# Mutations in a nanobody against a KTSC domain-containing protein

A lone cysteine, flanked by glutamate and valine, lies near the end of the target, a KTSC domain-containing protein. The site around it spans strands, loops and a short helix, and the binder is a nanobody with three binding loops, CDR1 to CDR3. All structures here are computed, and each outcome is predicted from the modelled interface rather than measured.

Target: MPSTVIRAIAYREAAAELEVLFTTGRRYIYHDVPPAVADAFRAARIKGPHFNRHIRGRYRYVECVQD

Starting nanobody: DVQLVESGGGLVQAGGSLRLSCAASGFAIIENRMYWGRQAPGKGREWVSGISDYRGIIAYASSVKGRFTISRDNAKNTLYLQMNNLKPEDTALYYCVKKVYDRVPGTGRYRVYNYWGQGTQVTVSS

Backbone model:
């Protein structure tokens, strides 16, 4: 499982894709993420605990190579 | 060989409808995440709608919700976009897009990119 320290978040609503970049450089694309979930995540004051509570283990994903 | 061929574009008056088709070959649409994207002249590319693999989970850009419907015919290996109540701002080159996941051997990681078709022009007159 990735580190919970998050560097960046991108959400593509028309694709229902949530992309998460961790400070370790590891990058994940989470699939079929509803807009409300992505909005709550972006609004969270502390991203790591929010990710662990609401995103981690709840959506299909792939880990991307680091570029 | 992967190939995506879009058709069904044209000139239509505002309020009108068009149905776009994307004939796919070299892969099965039902096994892939498929999208419609568009690009207006002088602007960046915009995602319009997507449909997941065999789970069939559908998403839309907010600007097209309630007006556009994505669908597929797995027997014909064809993706569709029904566009109703068209507006001048819908004028764009519309692309069929396949999400590609290339697994890097031995790592459990992927190179993720998009394969774009040639596009079909939609022009909506006021």
């Amino acid at each position: 499982m990735p580190s919970t320290v998050i560097r960046a978040i991108a959400y593509r609503e028309a694709a229902a894709e949530l992309e998460v970049l961790f400070t370790t450089g590891r990058r994940y694309i989470y699939h079929d993420v509803p807009p409300a979930v992505a909005d709550a995540f972006r609004a969270a004051r502390i991203k790591g605990p929010h990710f662990n509570r609401h995103i981690r283990g709840r959506y299909r994903y792939v880990e991307c190579v680091q570029d | 060989d992967v190939q995506l061929v879009e058709s069904g574009g044209g000139l239509v008056q505002a309020g009108g409808s068009l149905r776009l088709s994307c004939a796919a070959s070299g892969f099965a649409i039902i096994e892939n995440r498929m999208y419609w994207g568009r690009q207006a002249p002088g602007k960046g590319r915009e995602w319009v709608s997507g449909i997941s693999d065999y789970r069939g989970i559908i998403a839309y850009a907010s600007s097209v919700k309630g007006r556009f419907t994505i669908s597929r015919d797995n027997a014909k290996n064809t993706l569709y976009l029904q566009m109703n109540n068209l507006k001048p701002e819908d004028t764009a080159l519309y692309y069929c897009v396949k999400k590609v996941y290339d697994r890097v051997p031995g790592t459990g990681r992927y190179r993720v990119y998009n394969y774009w078709g040639q596009g079909t022009q939609v022009t909506v007159s006021s």

Residues are numbered sequentially along each chain, not by an antibody scheme. Each step mutates the parent, the best nanobody so far, and is compared with it. Mutations carry forward only where stated.

1. Val112 in CDR3 rests against target Ile29 and Cys64. What does Val112→Thr do? Result: Predicted binding is reduced, and the variant cannot be placed reliably. Threonine has almost the shape of valine, so the likely cost is a polar hydroxyl on a nonpolar patch.

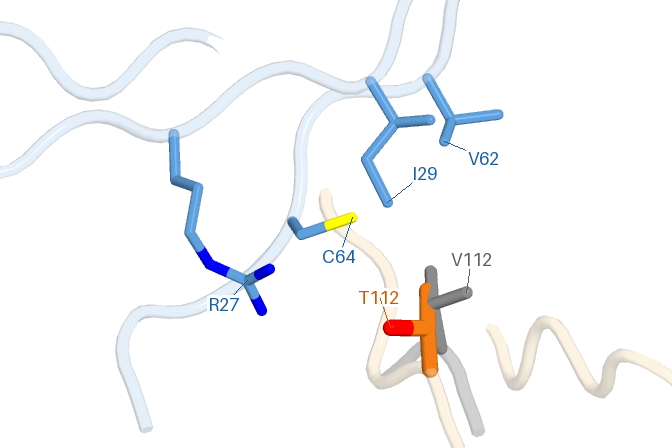
Val112→Thr near target Ile29, Val62 and Cys64, with the old side chain gray, the new one orange and target residues blue. Throughout, dashed lines are the polar contacts of just the one model drawn; the text follows the consensus of the predictions, so the two can differ.

2. Tyr110 in CDR3 lies against target Val62, and its backbone hydrogen-bonds to those of Glu63 and Val65. How does Tyr110→Leu fare? Result: The modelled interface deteriorates sharply, leaving no dependable pose. Leucine could form the same backbone bonds, so the ring may help seat this stretch of loop.

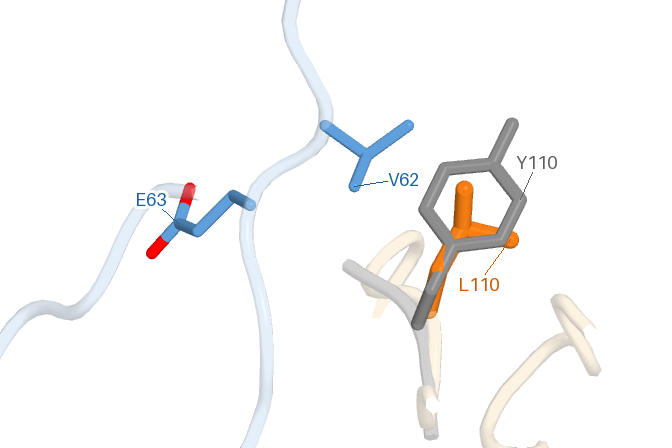
Tyr110→Leu beside target Val62 and Glu63.

3. Tyr35 in CDR1 touches target Ala15 and hydrogen-bonds to Glu17. What follows from Tyr35→Lys? Result: Predicted binding is greatly reduced, and the pose is uncertain. Although lysine could pair with glutamate, its flexible chain probably cannot replace a ring that both packs and positions a hydroxyl.

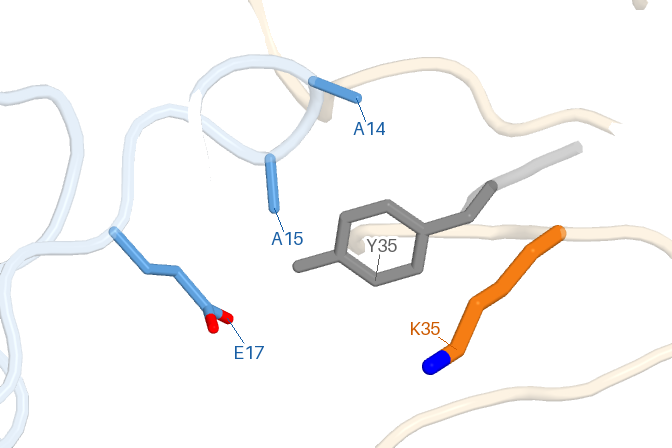
Tyr35→Lys with target Ala14, Ala15 and Glu17.

4. Arg33 in CDR1 contacts target His31 and forms a salt bridge with Asp32, close to the like-charged Arg60. Tyr101 in CDR3 meets target His31 and Val62. What happens with Arg33→Tyr and Tyr101→Arg? Result: The modelled interface deteriorates severely, with no trustworthy placement. Losing the salt bridge or the aromatic packing could be responsible, but the pair does not separate them.

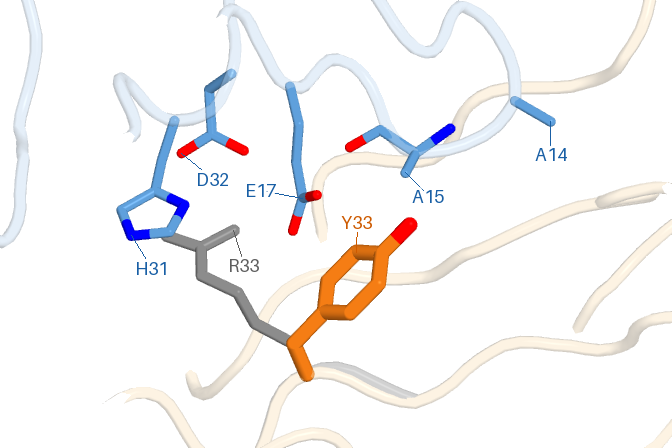
Arg33→Tyr, laid onto the parent's pose, near target Glu17, His31 and Asp32.

5. Arg55 in CDR2 pairs with target Asp32 near Arg60. Arg109 in CDR3 pairs with target Glu63 near Arg26, and leans on Glu63 and Val65. What comes of Arg55→Tyr with Arg109→Phe? Result: There is a large reduction in predicted binding, and no clear pose emerges. Neutral rings cannot keep either salt bridge, though the two losses need not matter equally.

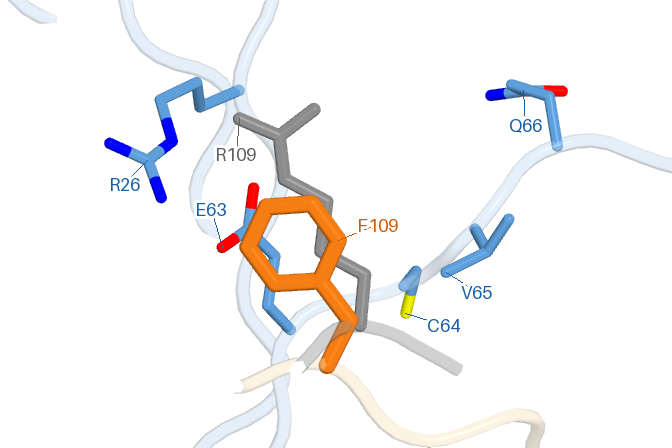
Arg109→Phe among target Arg26, Glu63 and Val65.

6. Lys99 in CDR3 forms a salt bridge with target Glu17. What is the effect of Lys99→Arg? Result: Predicted binding is improved, and the variant becomes the parent. Arg99 keeps the bridge despite approaching target Arg12. Its longer reach and broad guanidinium group may engage the carboxylate better.

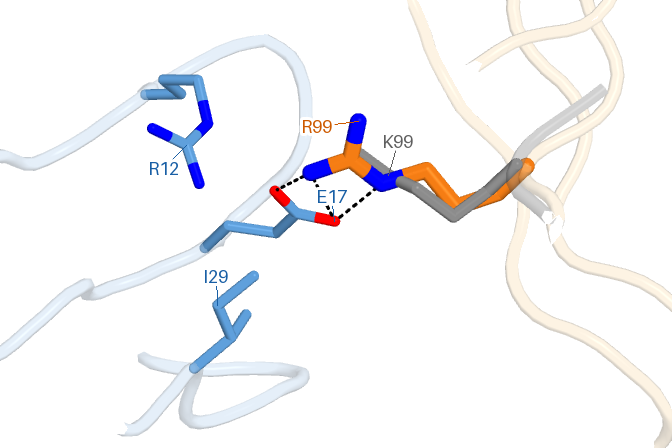
Lys99→Arg with target Arg12, Glu17 and Ile29.

7. In CDR3, Gly108 grazes target Glu63, while Val112 sits against Ile29 and Cys64. How do Gly108→Pro and Val112→Ile fare together? Result: Predicted binding is essentially unchanged, and neither is kept. Pro108 still only grazes Glu63, and Ile112 retains Cys64 but loses Ile29. Elsewhere, binder Val104 leaves target Val65, while new contacts include a hydrogen bond from binder Tyr101 to target His31. Gains and losses may cancel.

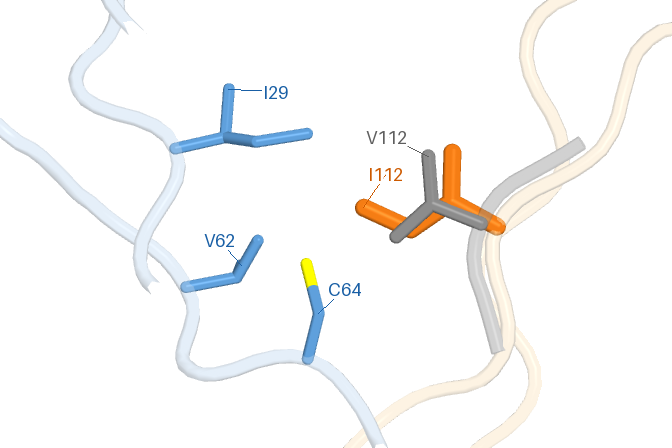
Val112→Ile beside target Ile29, Val62 and Cys64.

8. Ser52 in CDR2 only just reaches target Asp32. What does Ser52→Asn change? Result: The modelled interface holds about level, so the parent stays. The longer Asn52 hydrogen-bonds to Asp32, but this may merely replace bonds that both groups would make with water.

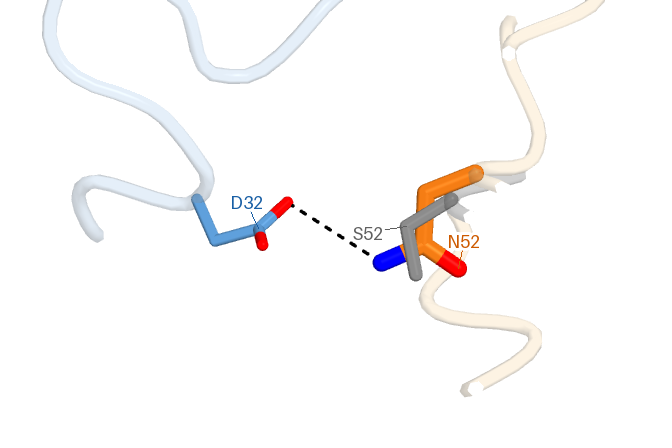
Ser52→Asn next to target Asp32.

9. Binder Arg55 bridges to target Asp32 while lying near the positive Arg60. What happens with Arg55→Ser? Result: The modelled interface improves, and the mutation is carried forward. Ser55 scarcely contacts Arg60, while binder Ser52 and Tyr101 gain hydrogen bonds to target Asp32 and His31, respectively. These bonds and the relief of repulsion plausibly outweigh the lost bridge.

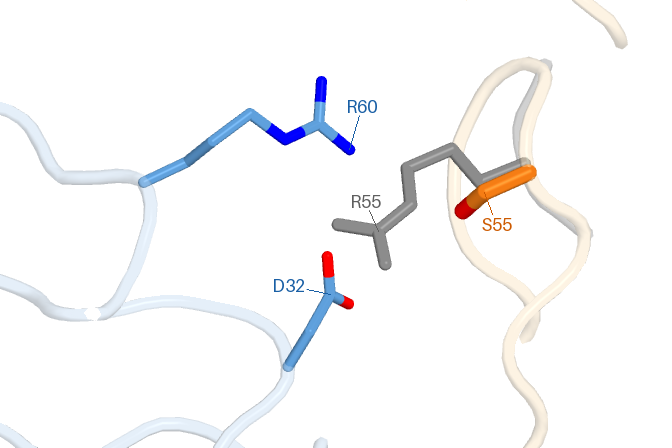
Arg55→Ser near target Asp32 and Arg60.

10. Binder Arg33 engages target His31 and Asp32, and binder Tyr110 runs along target Val62, Glu63 and Val65. What do Arg33→Asn and Tyr110→His do? Result: Predicted binding is strongly reduced. His110 preserves the packing and backbone bonds and adds a bond to the Glu63 backbone, but Asn33 loses the salt bridge and only brushes His31 and Arg60. Both hydrogen bonds gained in step 9 disappear. This points toward position 33 without isolating it.

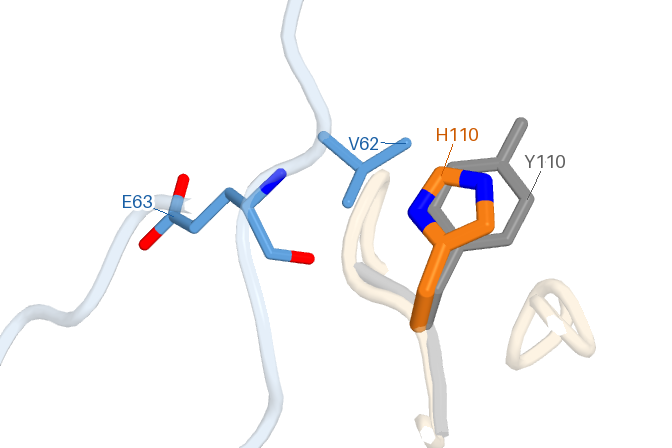
Tyr110→His with target Val62 and Glu63.

11. Arg111 in CDR3 lies against target Val65. How does Arg111→Phe compare? Result: Predicted binding stays about the same, and arginine is retained. Phe111 touches the same valine, suggesting that this contact needs nonpolar surface more than charge.

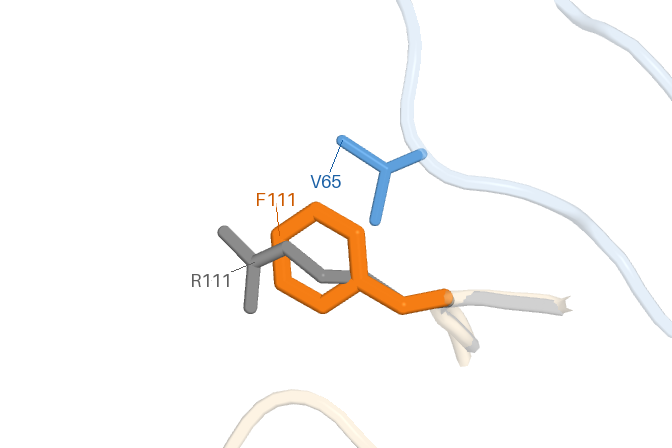
Arg111→Phe beside target Val65.

12. Gly50 in CDR2 makes a backbone-to-backbone hydrogen bond with Ala14 in the target helix. What follows from Gly50→Glu? Result: The modelled interface deteriorates greatly, and no reliable pose is found. A carboxylate is probably ill suited to a spot beside alanines, with the target's acidic Glu13 and Glu17 nearby.

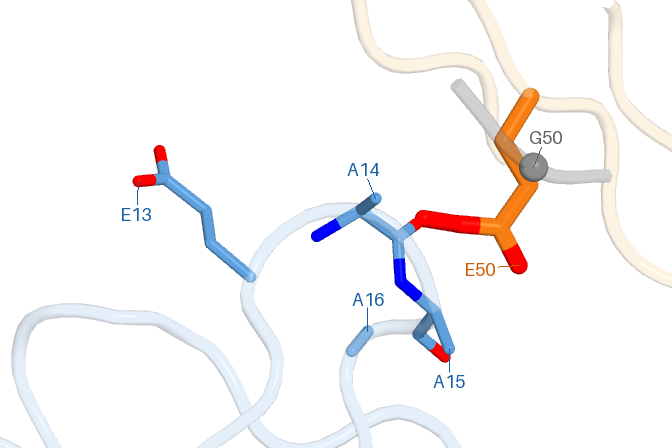
Gly50→Glu with target Glu13, Ala14, Ala15 and Ala16.

13. Binder Arg109, near target Arg26, contacts Val65 and forms a salt bridge with Glu63. What does Arg109→Phe do alone? Result: Predicted binding is reduced. Phe109 still packs against Glu63 and Val65, but the bridge is gone, as is the bond from binder Tyr101 to target His31. Here the charge pair seems worth more than avoiding a neighbouring arginine.

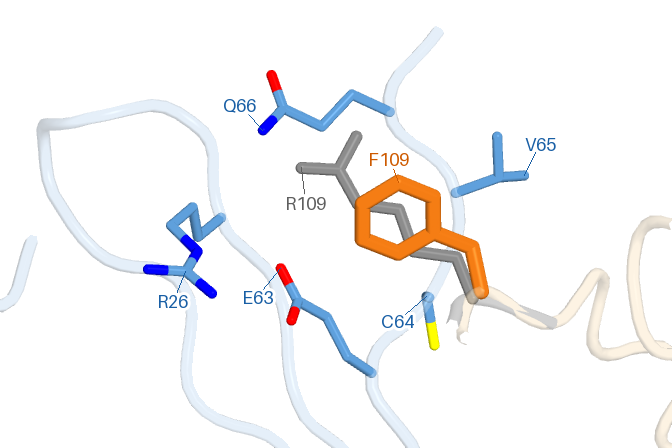
Arg109→Phe near target Arg26, Glu63 and Val65.

14. Binder Tyr35 meets target Ala15 and Glu17, while binder Tyr110 covers target Val62 and bonds to the nearby backbone. How do Tyr35→Lys and Tyr110→Val fare? Result: The modelled interface deteriorates. Val110 keeps those contacts and adds Cys64, but Lys35 only skims Ala14, and binder Gly50 and Ser52 lose their hydrogen bonds. Disruption around the helix seems the likelier cause. The contacts do not explain why the drop is milder than in step 3, which had a different parent.

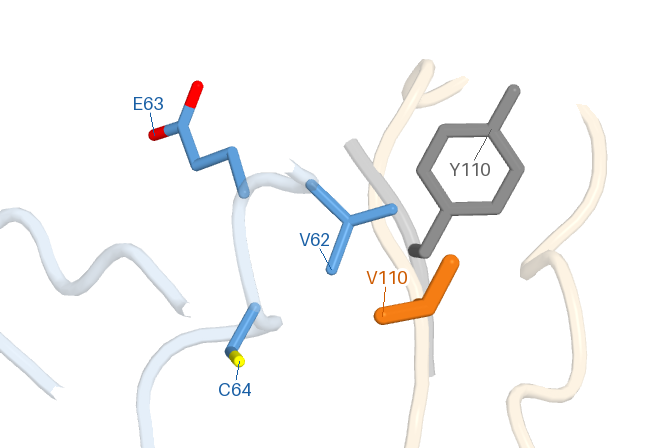
Tyr110→Val with target Val62, Glu63 and Cys64.

15. Asp53 in CDR2 forms a salt bridge with target Arg60, as binder Arg109 does with target Glu63. What comes of Asp53→Trp with Arg109→Asn? Result: Predicted binding is much reduced, and the variant has no convincing placement. Removing two charge pairs is a plausible cause, and the bulky tryptophan may add to it.

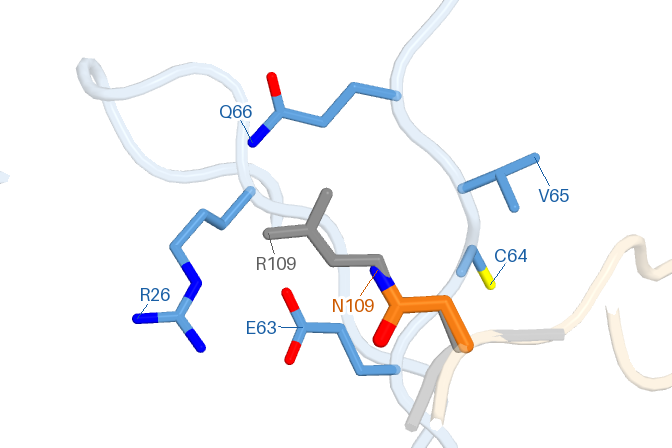
Arg109→Asn among target Arg26, Glu63 and Val65.

16. Binder Tyr35 contacts target Ala15 and Glu17, and binder Arg111 contacts target Val65. What is the effect of Tyr35→Asn with Arg111→Lys? Result: A large deterioration of the modelled interface follows. Asn35 makes only a glancing contact with Ala14, as Lys111 does with Val65, and binder Gly50 and Ser52 again lose their hydrogen bonds. The resemblance to step 14 suggests that losing Tyr35 matters, although Lys111 may contribute.

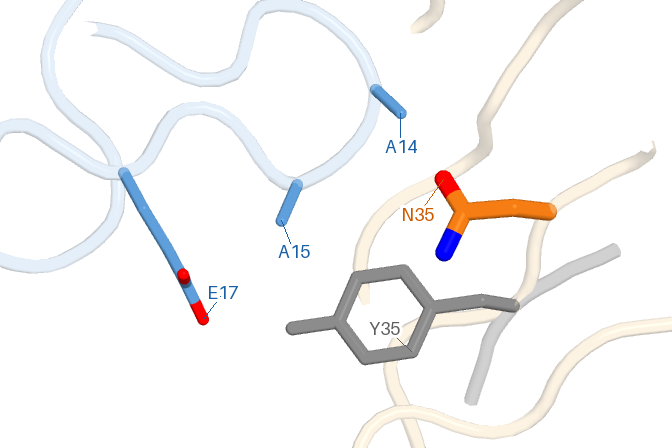
Tyr35→Asn near target Ala14, Ala15 and Glu17.

17. Binder Gly50 bonds to the backbone of target Ala14. Binder Tyr101 rests on target His31 and Val62 and hydrogen-bonds to the histidine. What happens with Gly50→Val and Tyr101→Ile? Result: Predicted binding is improved, and both are kept. Val50 holds the backbone bond and adds packing against Ala15, while Ile101 retains only Val62. Binder Arg33 gains bonds to the backbone of target Ala15 and Ala16, and framework Trp47 trades target Arg12 for Ala14, though binder Tyr35 loses its bond to Glu17. A closer fit to the helix may explain the gain, but neither mutation is tested alone.

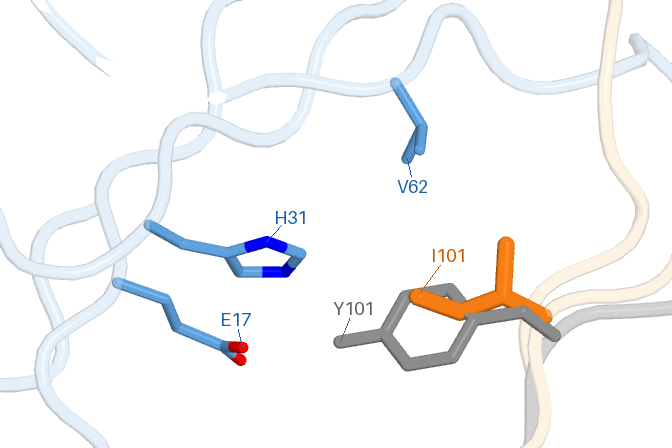
Tyr101→Ile with target Glu17, His31 and Val62.

The best design overall carries Gly50→Val, Arg55→Ser, Lys99→Arg and Tyr101→Ile. Its predicted binding is greatly improved over the start, and its interface is modelled with moderate confidence.

Final nanobody: DVQLVESGGGLVQAGGSLRLSCAASGFAIIENRMYWGRQAPGKGREWVSVISDYSGIIAYASSVKGRFTISRDNAKNTLYLQMNNLKPEDTALYYCVKRVIDRVPGTGRYRVYNYWGQGTQVTVSS

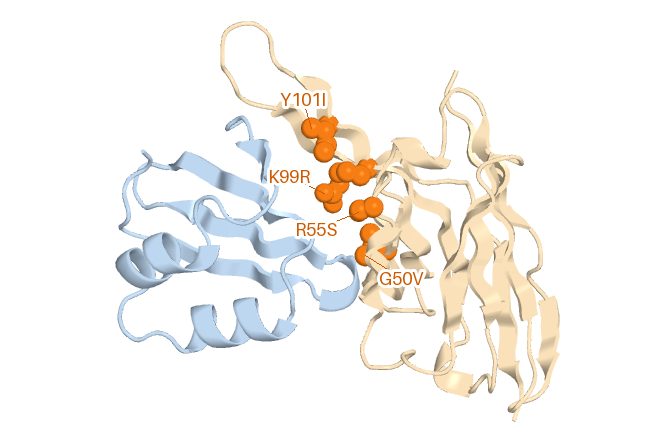
The whole final complex, with the target pale blue, the binder pale orange and side chains that differ from the start as orange spheres.

At the target's helix, the predictions favor covering Ala14 and Ala15 with binder Tyr35, Trp47 and a compact nonpolar residue at 50, with valine there favored together with isoleucine at 101. Toward the target's C-terminus, they favor backbone pairing through binder Tyr110 and a nonpolar branched side chain at 112 against target Cys64. Binder position 111 accepts arginine or phenylalanine, and 52 serine or asparagine.

Around this packing, the favored design matches charges: binder Arg33 with target Asp32, Asp53 with Arg60, Arg99 with Glu17, and Arg109 with Glu63. At binder position 55, near target Arg60, a small neutral serine is preferred to arginine. The predictions argue against glutamate at 50, a polar group at 112, replacing Tyr35 or Tyr110, and giving up the positive charge at 109.